Engineer: The target is a bacterial CENP-V/GFA domain-containing protein.

Target sequence: MLYKGSCHCGKVAFEVEGELEGVVRCNCSICARKGALLWAVPHDKLTLVAWGDDLGRYTFGETKIAHRFCRTCGIHPFAEDTSEGGERSAYININCVIGPDPSTLSIFEFDGRAV

Starting minibinder: GGEPVDMQAVDVDSMSAKEMLDFIEKHFGDPDVQRRVKALKKLPFTKKMANRLRQILRYMQKLAKEEGQKGKLSARVNRIMAGMLKMWPLQ

Folding the sequences together gives this model.
């Protein structure tokens, strides 16, 4: 199924092809601050349709994950693997996806602090 | 791959990281799951890895119960497992 989404101001817009299931809420420090509900897809299923100079990039630690955000409105619509080779993943913030109601989804509550 | 299993009979609390990875490899036939389990087996079997796998397997037990799972794990449960393993680097 094809899903469309964007940041709040619309300057970062995207499309995602896939089945919207396996949604995760992680209580780690960045995920908690973002308030994100994450959907992992193969990176080639994510298509940016608008971005430009407004698409920011934040990395930290050794995770090899780039957190992408809109420099204008501050919303984090997705994150992505920075790794080369192998299969790359994208991590979609489904709160930025148009249509789905998160209250109707089965959400895995991952306790990243307990590890 | 993808041998039948009673997910409710699995005692995930008593399993090591290796045992949980072997279990996933045996019962989750999805090619993405298989590839990612094999990659995880190349890493040190740490307490952190065991804790993550245990949380994932408990969630799989919940999903299987909600579906009334019998025999082989469904394509949906397999896809969700693949997604959980994709999130490994993020967590």
């Amino acid at each position: 199924m094809l899903y469309k989404g964007s940041c709040h101001c619309g300057k970062v817009a995207f499309e995602v092809e896939g089945e919207l299931e396996g949604v995760v809420r992680c209580n780690c420090s960045i995920c908690a601050r973002k308030g994100a509900l994450l959907w992992a897809v193969p990176h080639d299923k994510l298509t940016l349709v608008a971005w430009g100079d407004d698409l920011g990039r934040y990395t930290f630690g050794e995770t090899k994950i780039a957190h992408r955000f809109c420099r204008t409105c501050g919303i984090h619509p997705f994150a992505e693997d920075t790794s080369e080779g192998g299969e790359r993943s994208a991590y979609i913030n489904i709160n930025c996806v148009i249509g789905p109601d998160p209250s109707t989804l089965s959400i895995f509550e991952f306790d990243g602090r307990a590890v | 791959g993808g041998e039948p299993v009673d997910m409710q009979a699995v005692d995930v609390d008593s399993m090591s990281a290796k045992e949980m990875l072997d279990f996933i490899e045996k019962h989750f036939g999805d090619p993405d799951v298989q590839r990612r389990v094999k990659a995880l087996k190349k890493l040190p079997f740490t307490k952190k890895m065991a804790n993550r796998l245990r949380q994932i397997l408990r969630y799989m037990q919940k999903l299987a119960k909600e579906e009334g799972q019998k025999g082989k794990l469904s394509a949906r449960v397999n896809r969700i497992m693949a997604g959980m393993l994709k999130m490994w680097p993020l967590q």

Analyst: All structures and outcomes here are computed predictions, not experimental measurements.

Engineer: The first candidate is Q55L. Binder Gln55, in helix 3, lies against target Phe108, Phe110 and Asp111 and hydrogen-bonds to the Asp111 backbone. How does it fare?

Analyst: It scores below the starting design, which remains the incumbent. No reliable pose emerges, but leucine cannot make that hydrogen bond, a plausible cost.

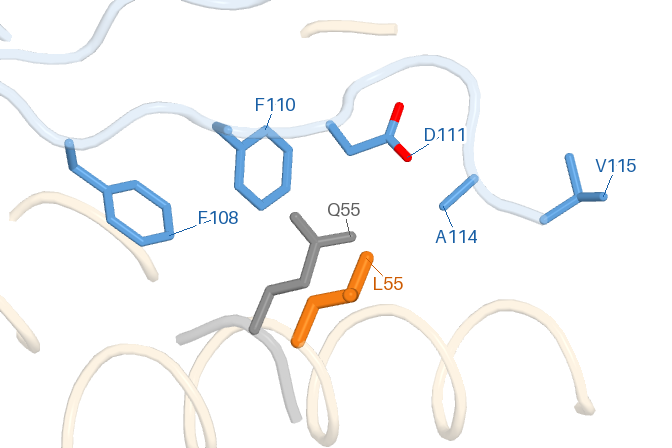
Q55L beside target Phe108, Phe110 and Asp111, with the old side chain gray, the new one orange and target residues blue. Each close-up shows one of several predicted models, with close polar atoms joined by dashes; the text counts only contacts that most of the models share.

Engineer: What about Q91R? The binder's terminal Gln91 rests on target Phe110.

Analyst: That scores below the incumbent. Its placement is uncertain, so contacts cannot explain why.

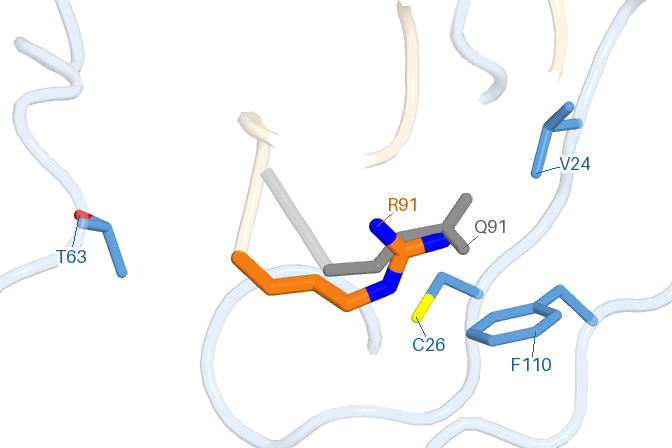
Q91R overlaid on the earlier pose, near target Val24 and Phe110.

Engineer: Next come R36Q and R76L. Binder Arg36, in helix 2, forms a salt bridge with target Glu87 and hydrogen-bonds to Ser89; binder Arg76, in helix 4, pairs with target Glu21.

Analyst: The pair scores below the incumbent, without a dependable pose. Removing two positive charges facing glutamates probably hurts, though their shares are unknown.

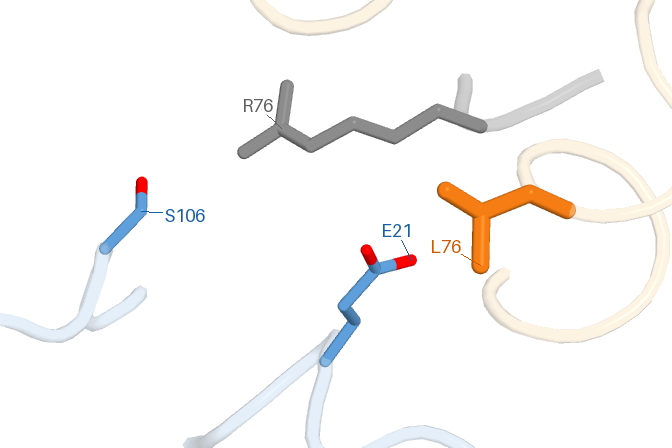
R76L near target Glu21 and Ser106.

Engineer: And I56H with L90I? Binder Ile56, in helix 3, grazes target Phe108, while Leu90, in helix 4, meets target Leu38, Ile65 and Tyr91.

Analyst: This candidate scores far below the incumbent and cannot be placed confidently. Added polarity or altered branching might disturb packing, but neither mutation is isolated.

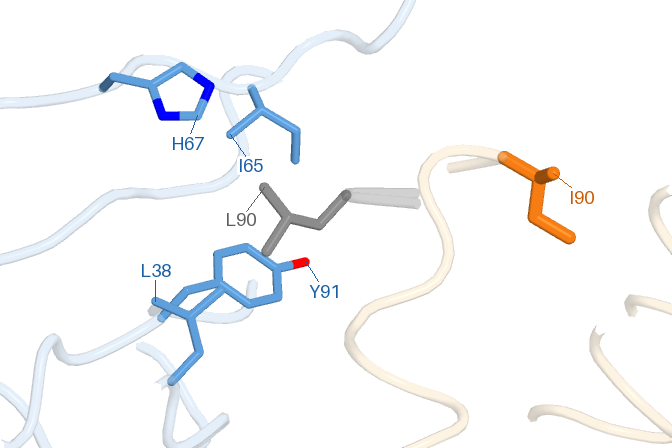
L90I overlaid on the earlier pose, near target Leu38, Ile65 and Tyr91.

Engineer: Q55Y and L90V replace the binder glutamine bonded to target Asp111 and the leucine beside target Leu38, Ile65 and Tyr91. What happens?

Analyst: Together they score far below the incumbent. With no trustworthy pose, bulky tyrosine and short valine are both suspects.

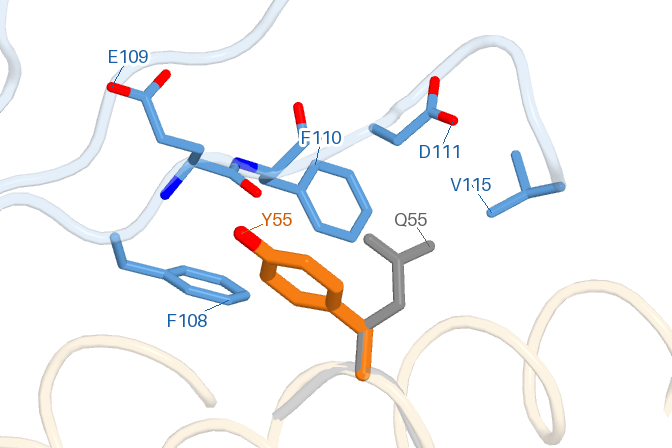
Q55Y overlaid on the earlier pose, near target Phe108, Phe110 and Asp111.

Engineer: How about Q55I, at that same glutamine, with P89Q? Binder Pro89, in helix 4, touches target Ile65.

Analyst: It scores below the incumbent, its pose unresolved. Isoleucine cannot supply the bond to target Asp111, although replacing proline may also matter.

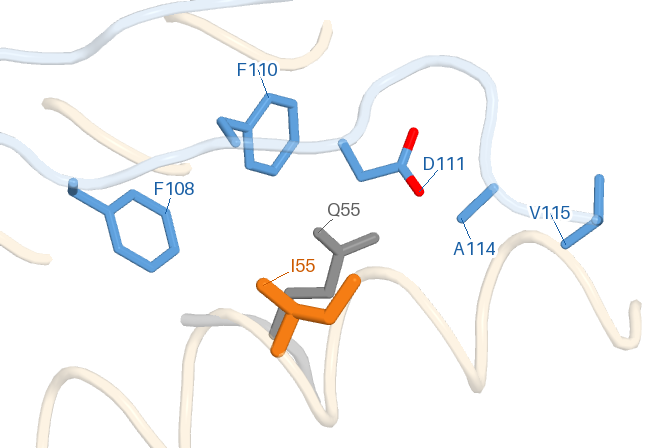
Q55I near target Phe108, Phe110 and Asp111.

Engineer: Now G83N and L90M, both in helix 4. Binder Gly83 hardly reaches target Ala40, and Leu90 sits against target Leu38, Ile65 and Tyr91.

Analyst: This scores above the incumbent, and both mutations carry forward. Binder Asn83 hydrogen-bonds to the target's Glu21 backbone, Met90 touches target Tyr91, and binder Met87 loses target Trp39. The added bond may help, as may replacing glycine in a helix, but credit cannot be divided between the mutations.

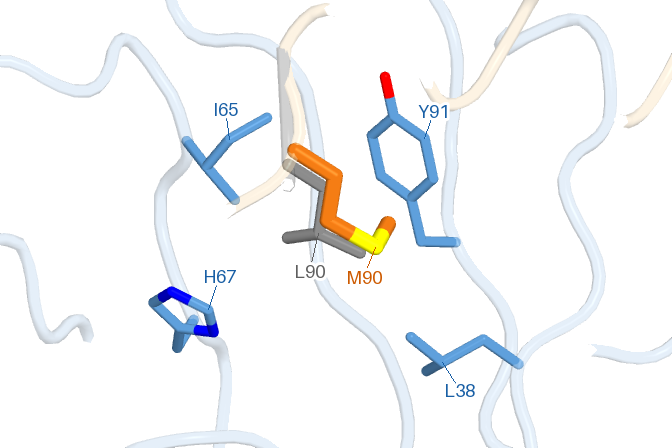
L90M near target Leu38, Ile65 and Tyr91.

Engineer: What of Y59R with M84R? Binder Tyr59, in helix 3, hydrogen-bonds to target Ser106 and touches Ile107 and Phe108. Binder Met84, in helix 4, covers target Gly22, Val24 and Phe108.

Analyst: The candidate scores far below the incumbent and finds no convincing pose. This largely nonpolar patch probably resists charge, though either arginine could be responsible.

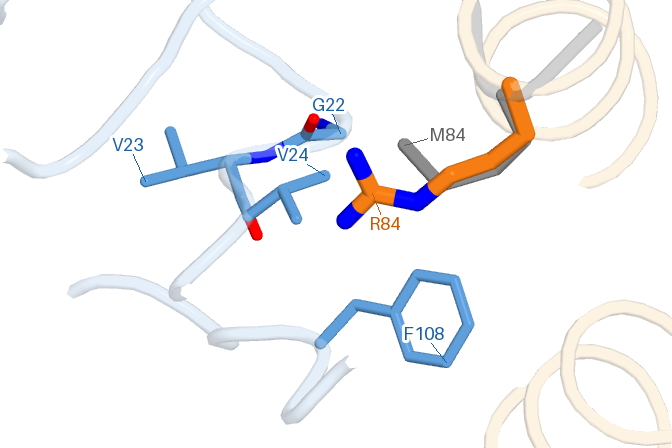
M84R overlaid on the earlier pose, near target Gly22, Val24 and Phe108.

Engineer: And R52F? Binder Arg52, in helix 3, leans on target Phe110.

Analyst: It scores far above the incumbent and takes its place. Phe52 contacts target Phe110 and Val115, suggesting that an aromatic ring suits this nonpolar surface better than a flexible, charged chain. Elsewhere, binder Lys86 gains target Ser89, while binder Gln55 and Ile56 lose target Phe108, and Tyr59 loses target Ile107.

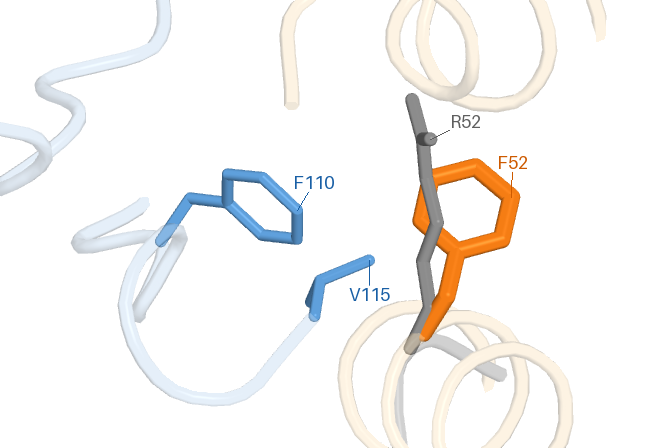
R52F near target Phe110 and Val115.

Engineer: Next is M90I. In this incumbent, binder Met90 touches target Ile65 and Tyr91.

Analyst: The two score about level, so methionine stays. Ile90 keeps only target Tyr91, apparently enough. That tolerance casts suspicion on I56H in the earlier pairing, though the surrounding sequence differs.

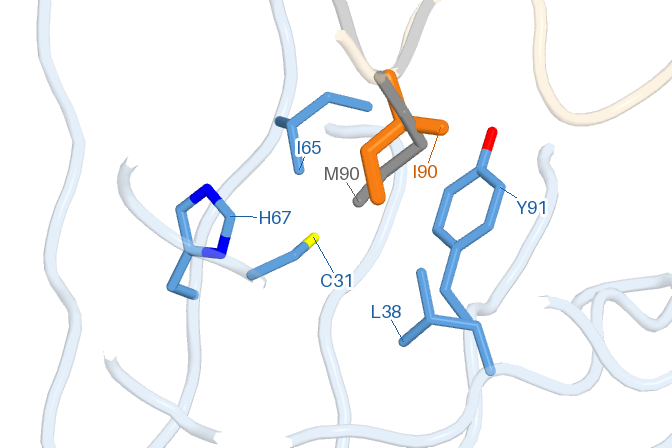
M90I near target Leu38, Ile65 and Tyr91.

Engineer: What does Q55A do? Binder Gln55 now contacts target Phe110 and Asp111, still with its backbone hydrogen bond.

Analyst: Alanine scores far below the incumbent. It touches only target Phe108, which binder Ile56 also regains. Binder Asn51 loses a hydrogen bond to the target's Ala114 backbone, and Phe52 loses target Val115. Every candidate replacing Gln55 falls, so its reach and bonding amide probably matter.

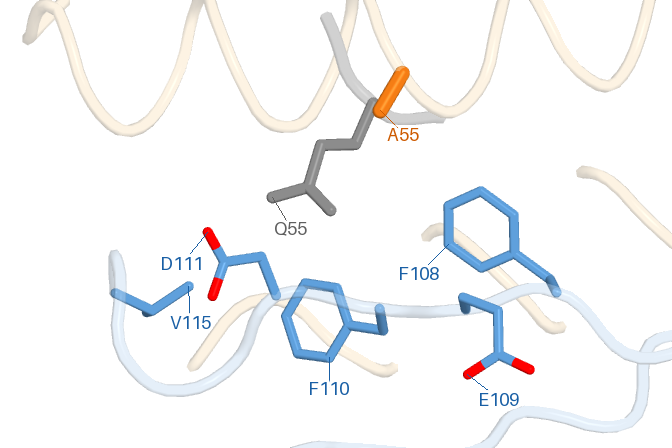
Q55A near target Phe108, Phe110 and Asp111.

Engineer: And Y59L? Binder Tyr59 currently bonds to target Ser106 and rests on Phe108.

Analyst: It scores roughly even with the incumbent, which is retained. Leu59 keeps target Phe108 without the hydrogen bond, so nonpolar contact seems sufficient.

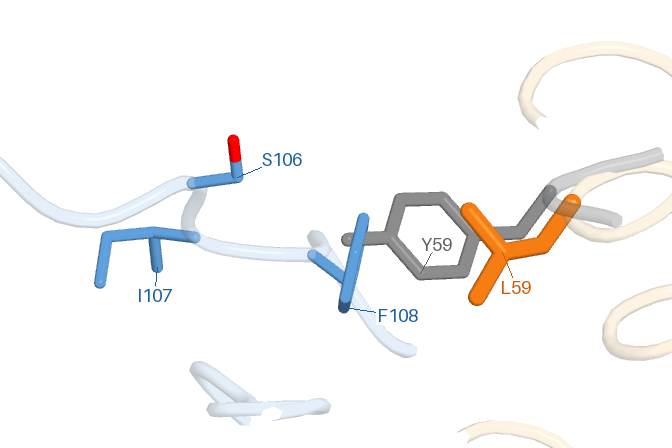
Y59L near target Ser106, Ile107 and Phe108.

Engineer: N83R replaces the binder asparagine that bonds to the target's Glu21 backbone. Where does it score?

Analyst: Below the incumbent. Arg83 forms a salt bridge with target Glu21 and touches Ala40, and other contacts appear, including binder Arg36 pairing with target Glu87. However, binder Lys86 loses target Ala40, Val41 and Pro42. The long arginine may displace its neighbor, costing more than the salt bridges provide.

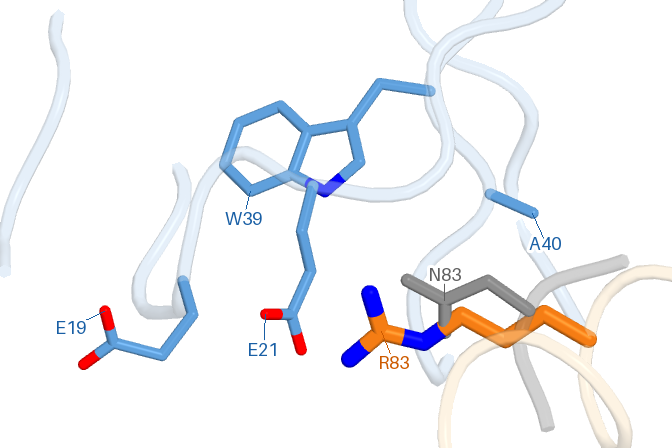
N83R near target Glu21 and Ala40.

Engineer: Consider F52R with M84F. Binder Phe52 touches target Phe110 and Val115, and Met84 covers target Gly22, Val24 and Phe108.

Analyst: This combination scores below the incumbent. Arg52 retains only target Phe110, while Phe84 keeps all of methionine's partners. Undoing the favorable R52F is the likely cause; the effect of Phe84 itself is unclear.

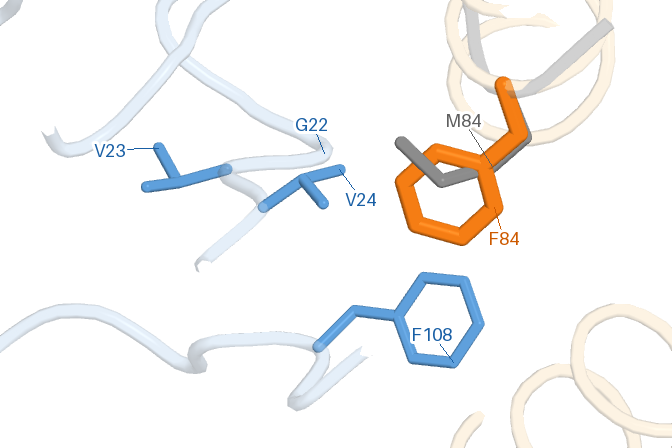
M84F near target Gly22, Val24 and Phe108.

Engineer: What about M84I, at that same methionine, with K86M? Binder Lys86, in helix 4, lies along target Ala40, Val41, Pro42 and Ser89, and its backbone hydrogen-bonds to target Tyr91.

Analyst: Scoring above the incumbent, this candidate replaces it. Ile84 touches target Gly22 and Phe108 but not Val24, and Met86 preserves lysine's contacts. Binder Gln55 and Ile56 regain target Phe108, and Tyr59 regains target Ile107. Binder Asp32 no longer sits near the like charge of target Glu87, although Phe52 loses target Val115 and binder Arg79 loses its salt bridge to target Glu21. Uncharged methionine may suit its mostly nonpolar neighbors, or isoleucine may let helix 3 settle; their effects are not separated.

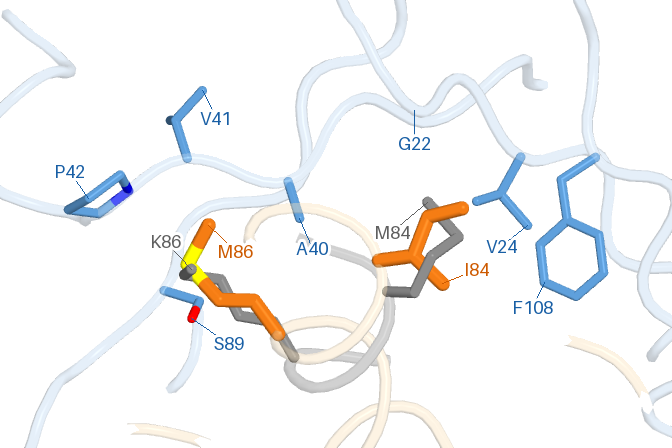
K86M and M84I near target Gly22, Ala40, Val41, Pro42 and Phe108.

Engineer: And N51M? Binder Asn51, in helix 3, now touches target Ala114.

Analyst: It scores on a par with the incumbent and is not adopted. Met51 also meets target Ala114, apparently adding little.

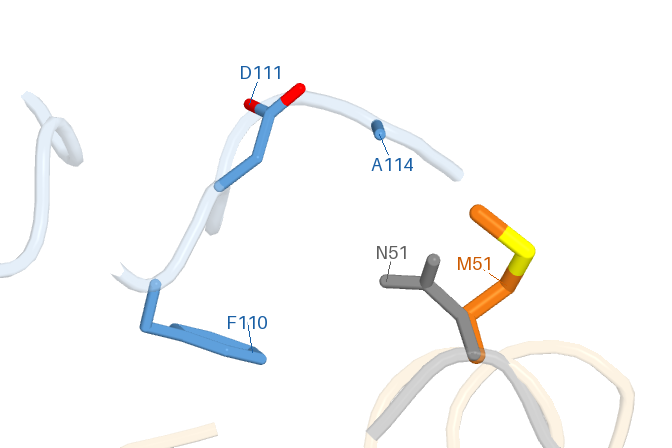
N51M near target Phe110, Asp111 and Ala114.

Engineer: How does Y59F compare? Binder Tyr59 bonds to target Ser106 and contacts Ile107 and Phe108.

Analyst: Phenylalanine scores about the same, so tyrosine remains. Phe59 touches all three target residues without a hydrogen bond. As with leucine, the hydroxyl looks dispensable.

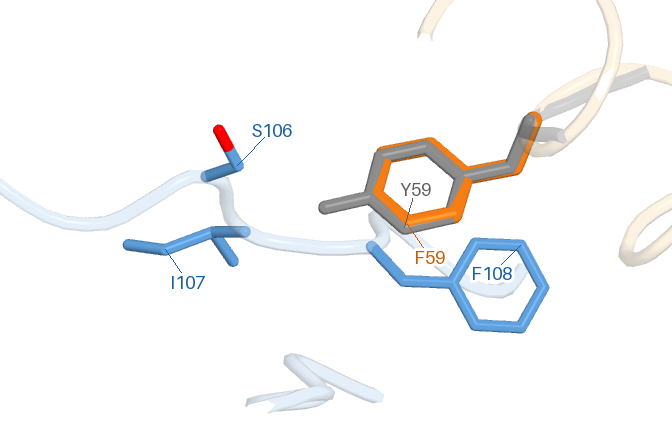
Y59F near target Ser106, Ile107 and Phe108.

Engineer: What about N83V, where binder Asn83 bonds to the target's Glu21 backbone?

Analyst: It scores about level, leaving the incumbent in place. Val83 touches target Gly22 and Ala40, while binder Arg79, Ile80 and Met87 lose target Glu19, Gly22 and Ala40, respectively. Valine's packing may offset the missing bond and contacts.

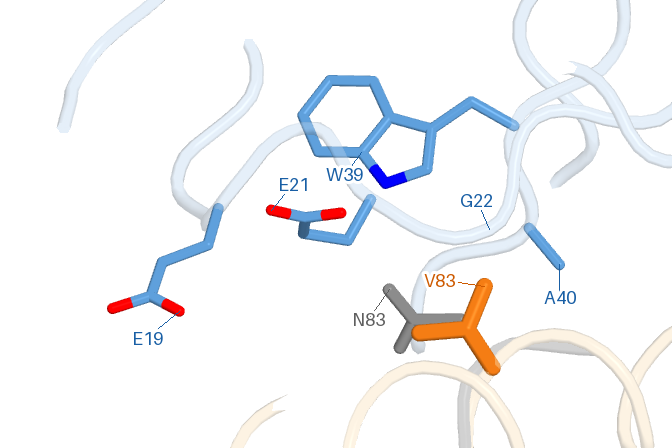
N83V near target Glu21, Gly22 and Ala40.

Engineer: Which design is best overall?

Analyst: The one carrying R52F, G83N, M84I, K86M and L90M. It scores far above the start, with a confidently predicted interface.

Final sequence: GGEPVDMQAVDVDSMSAKEMLDFIEKHFGDPDVQRRVKALKKLPFTKKMANFLRQILRYMQKLAKEEGQKGKLSARVNRIMANILMMWPMQ

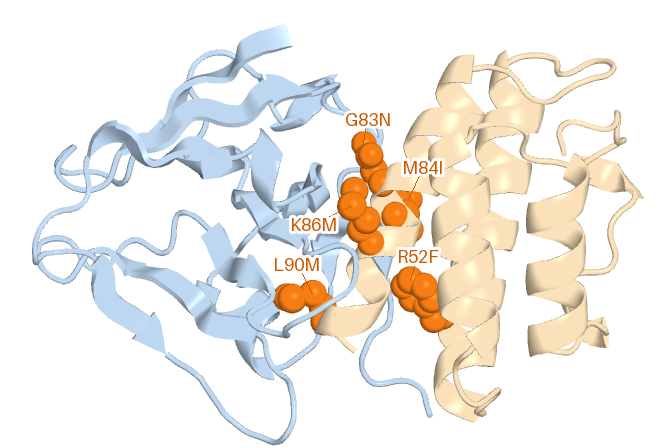
The final complex, with the target pale blue, the binder pale orange and side chains that differ from the start as orange spheres.

Engineer: What does this target want from a binder?

Analyst: On binder helix 3, the predictions favor phenylalanine at 52 against target Phe110 and glutamine at 55 bonding to the target's Asp111 backbone. Position 59 accepts tyrosine, phenylalanine or leucine against target Phe108.

On helix 4, they favor nonpolar side chains: Ile84 by target Gly22 and Phe108 together with Met86 along target Ala40 to Pro42, and methionine or isoleucine at 90 by target Tyr91. Position 83 takes a modest side chain, asparagine or valine. Binder Ile80 and Met87 also supply packing, though neither is varied, and binder arginines 35, 36 and 76 pair with target glutamates.

The predictions argue against replacing binder Gln55 and against arginine at 52, 83 or 91. On evidence from paired mutations only, they also disfavor arginines at 59 and 84, histidine at 56, and removing both Arg36 and Arg76.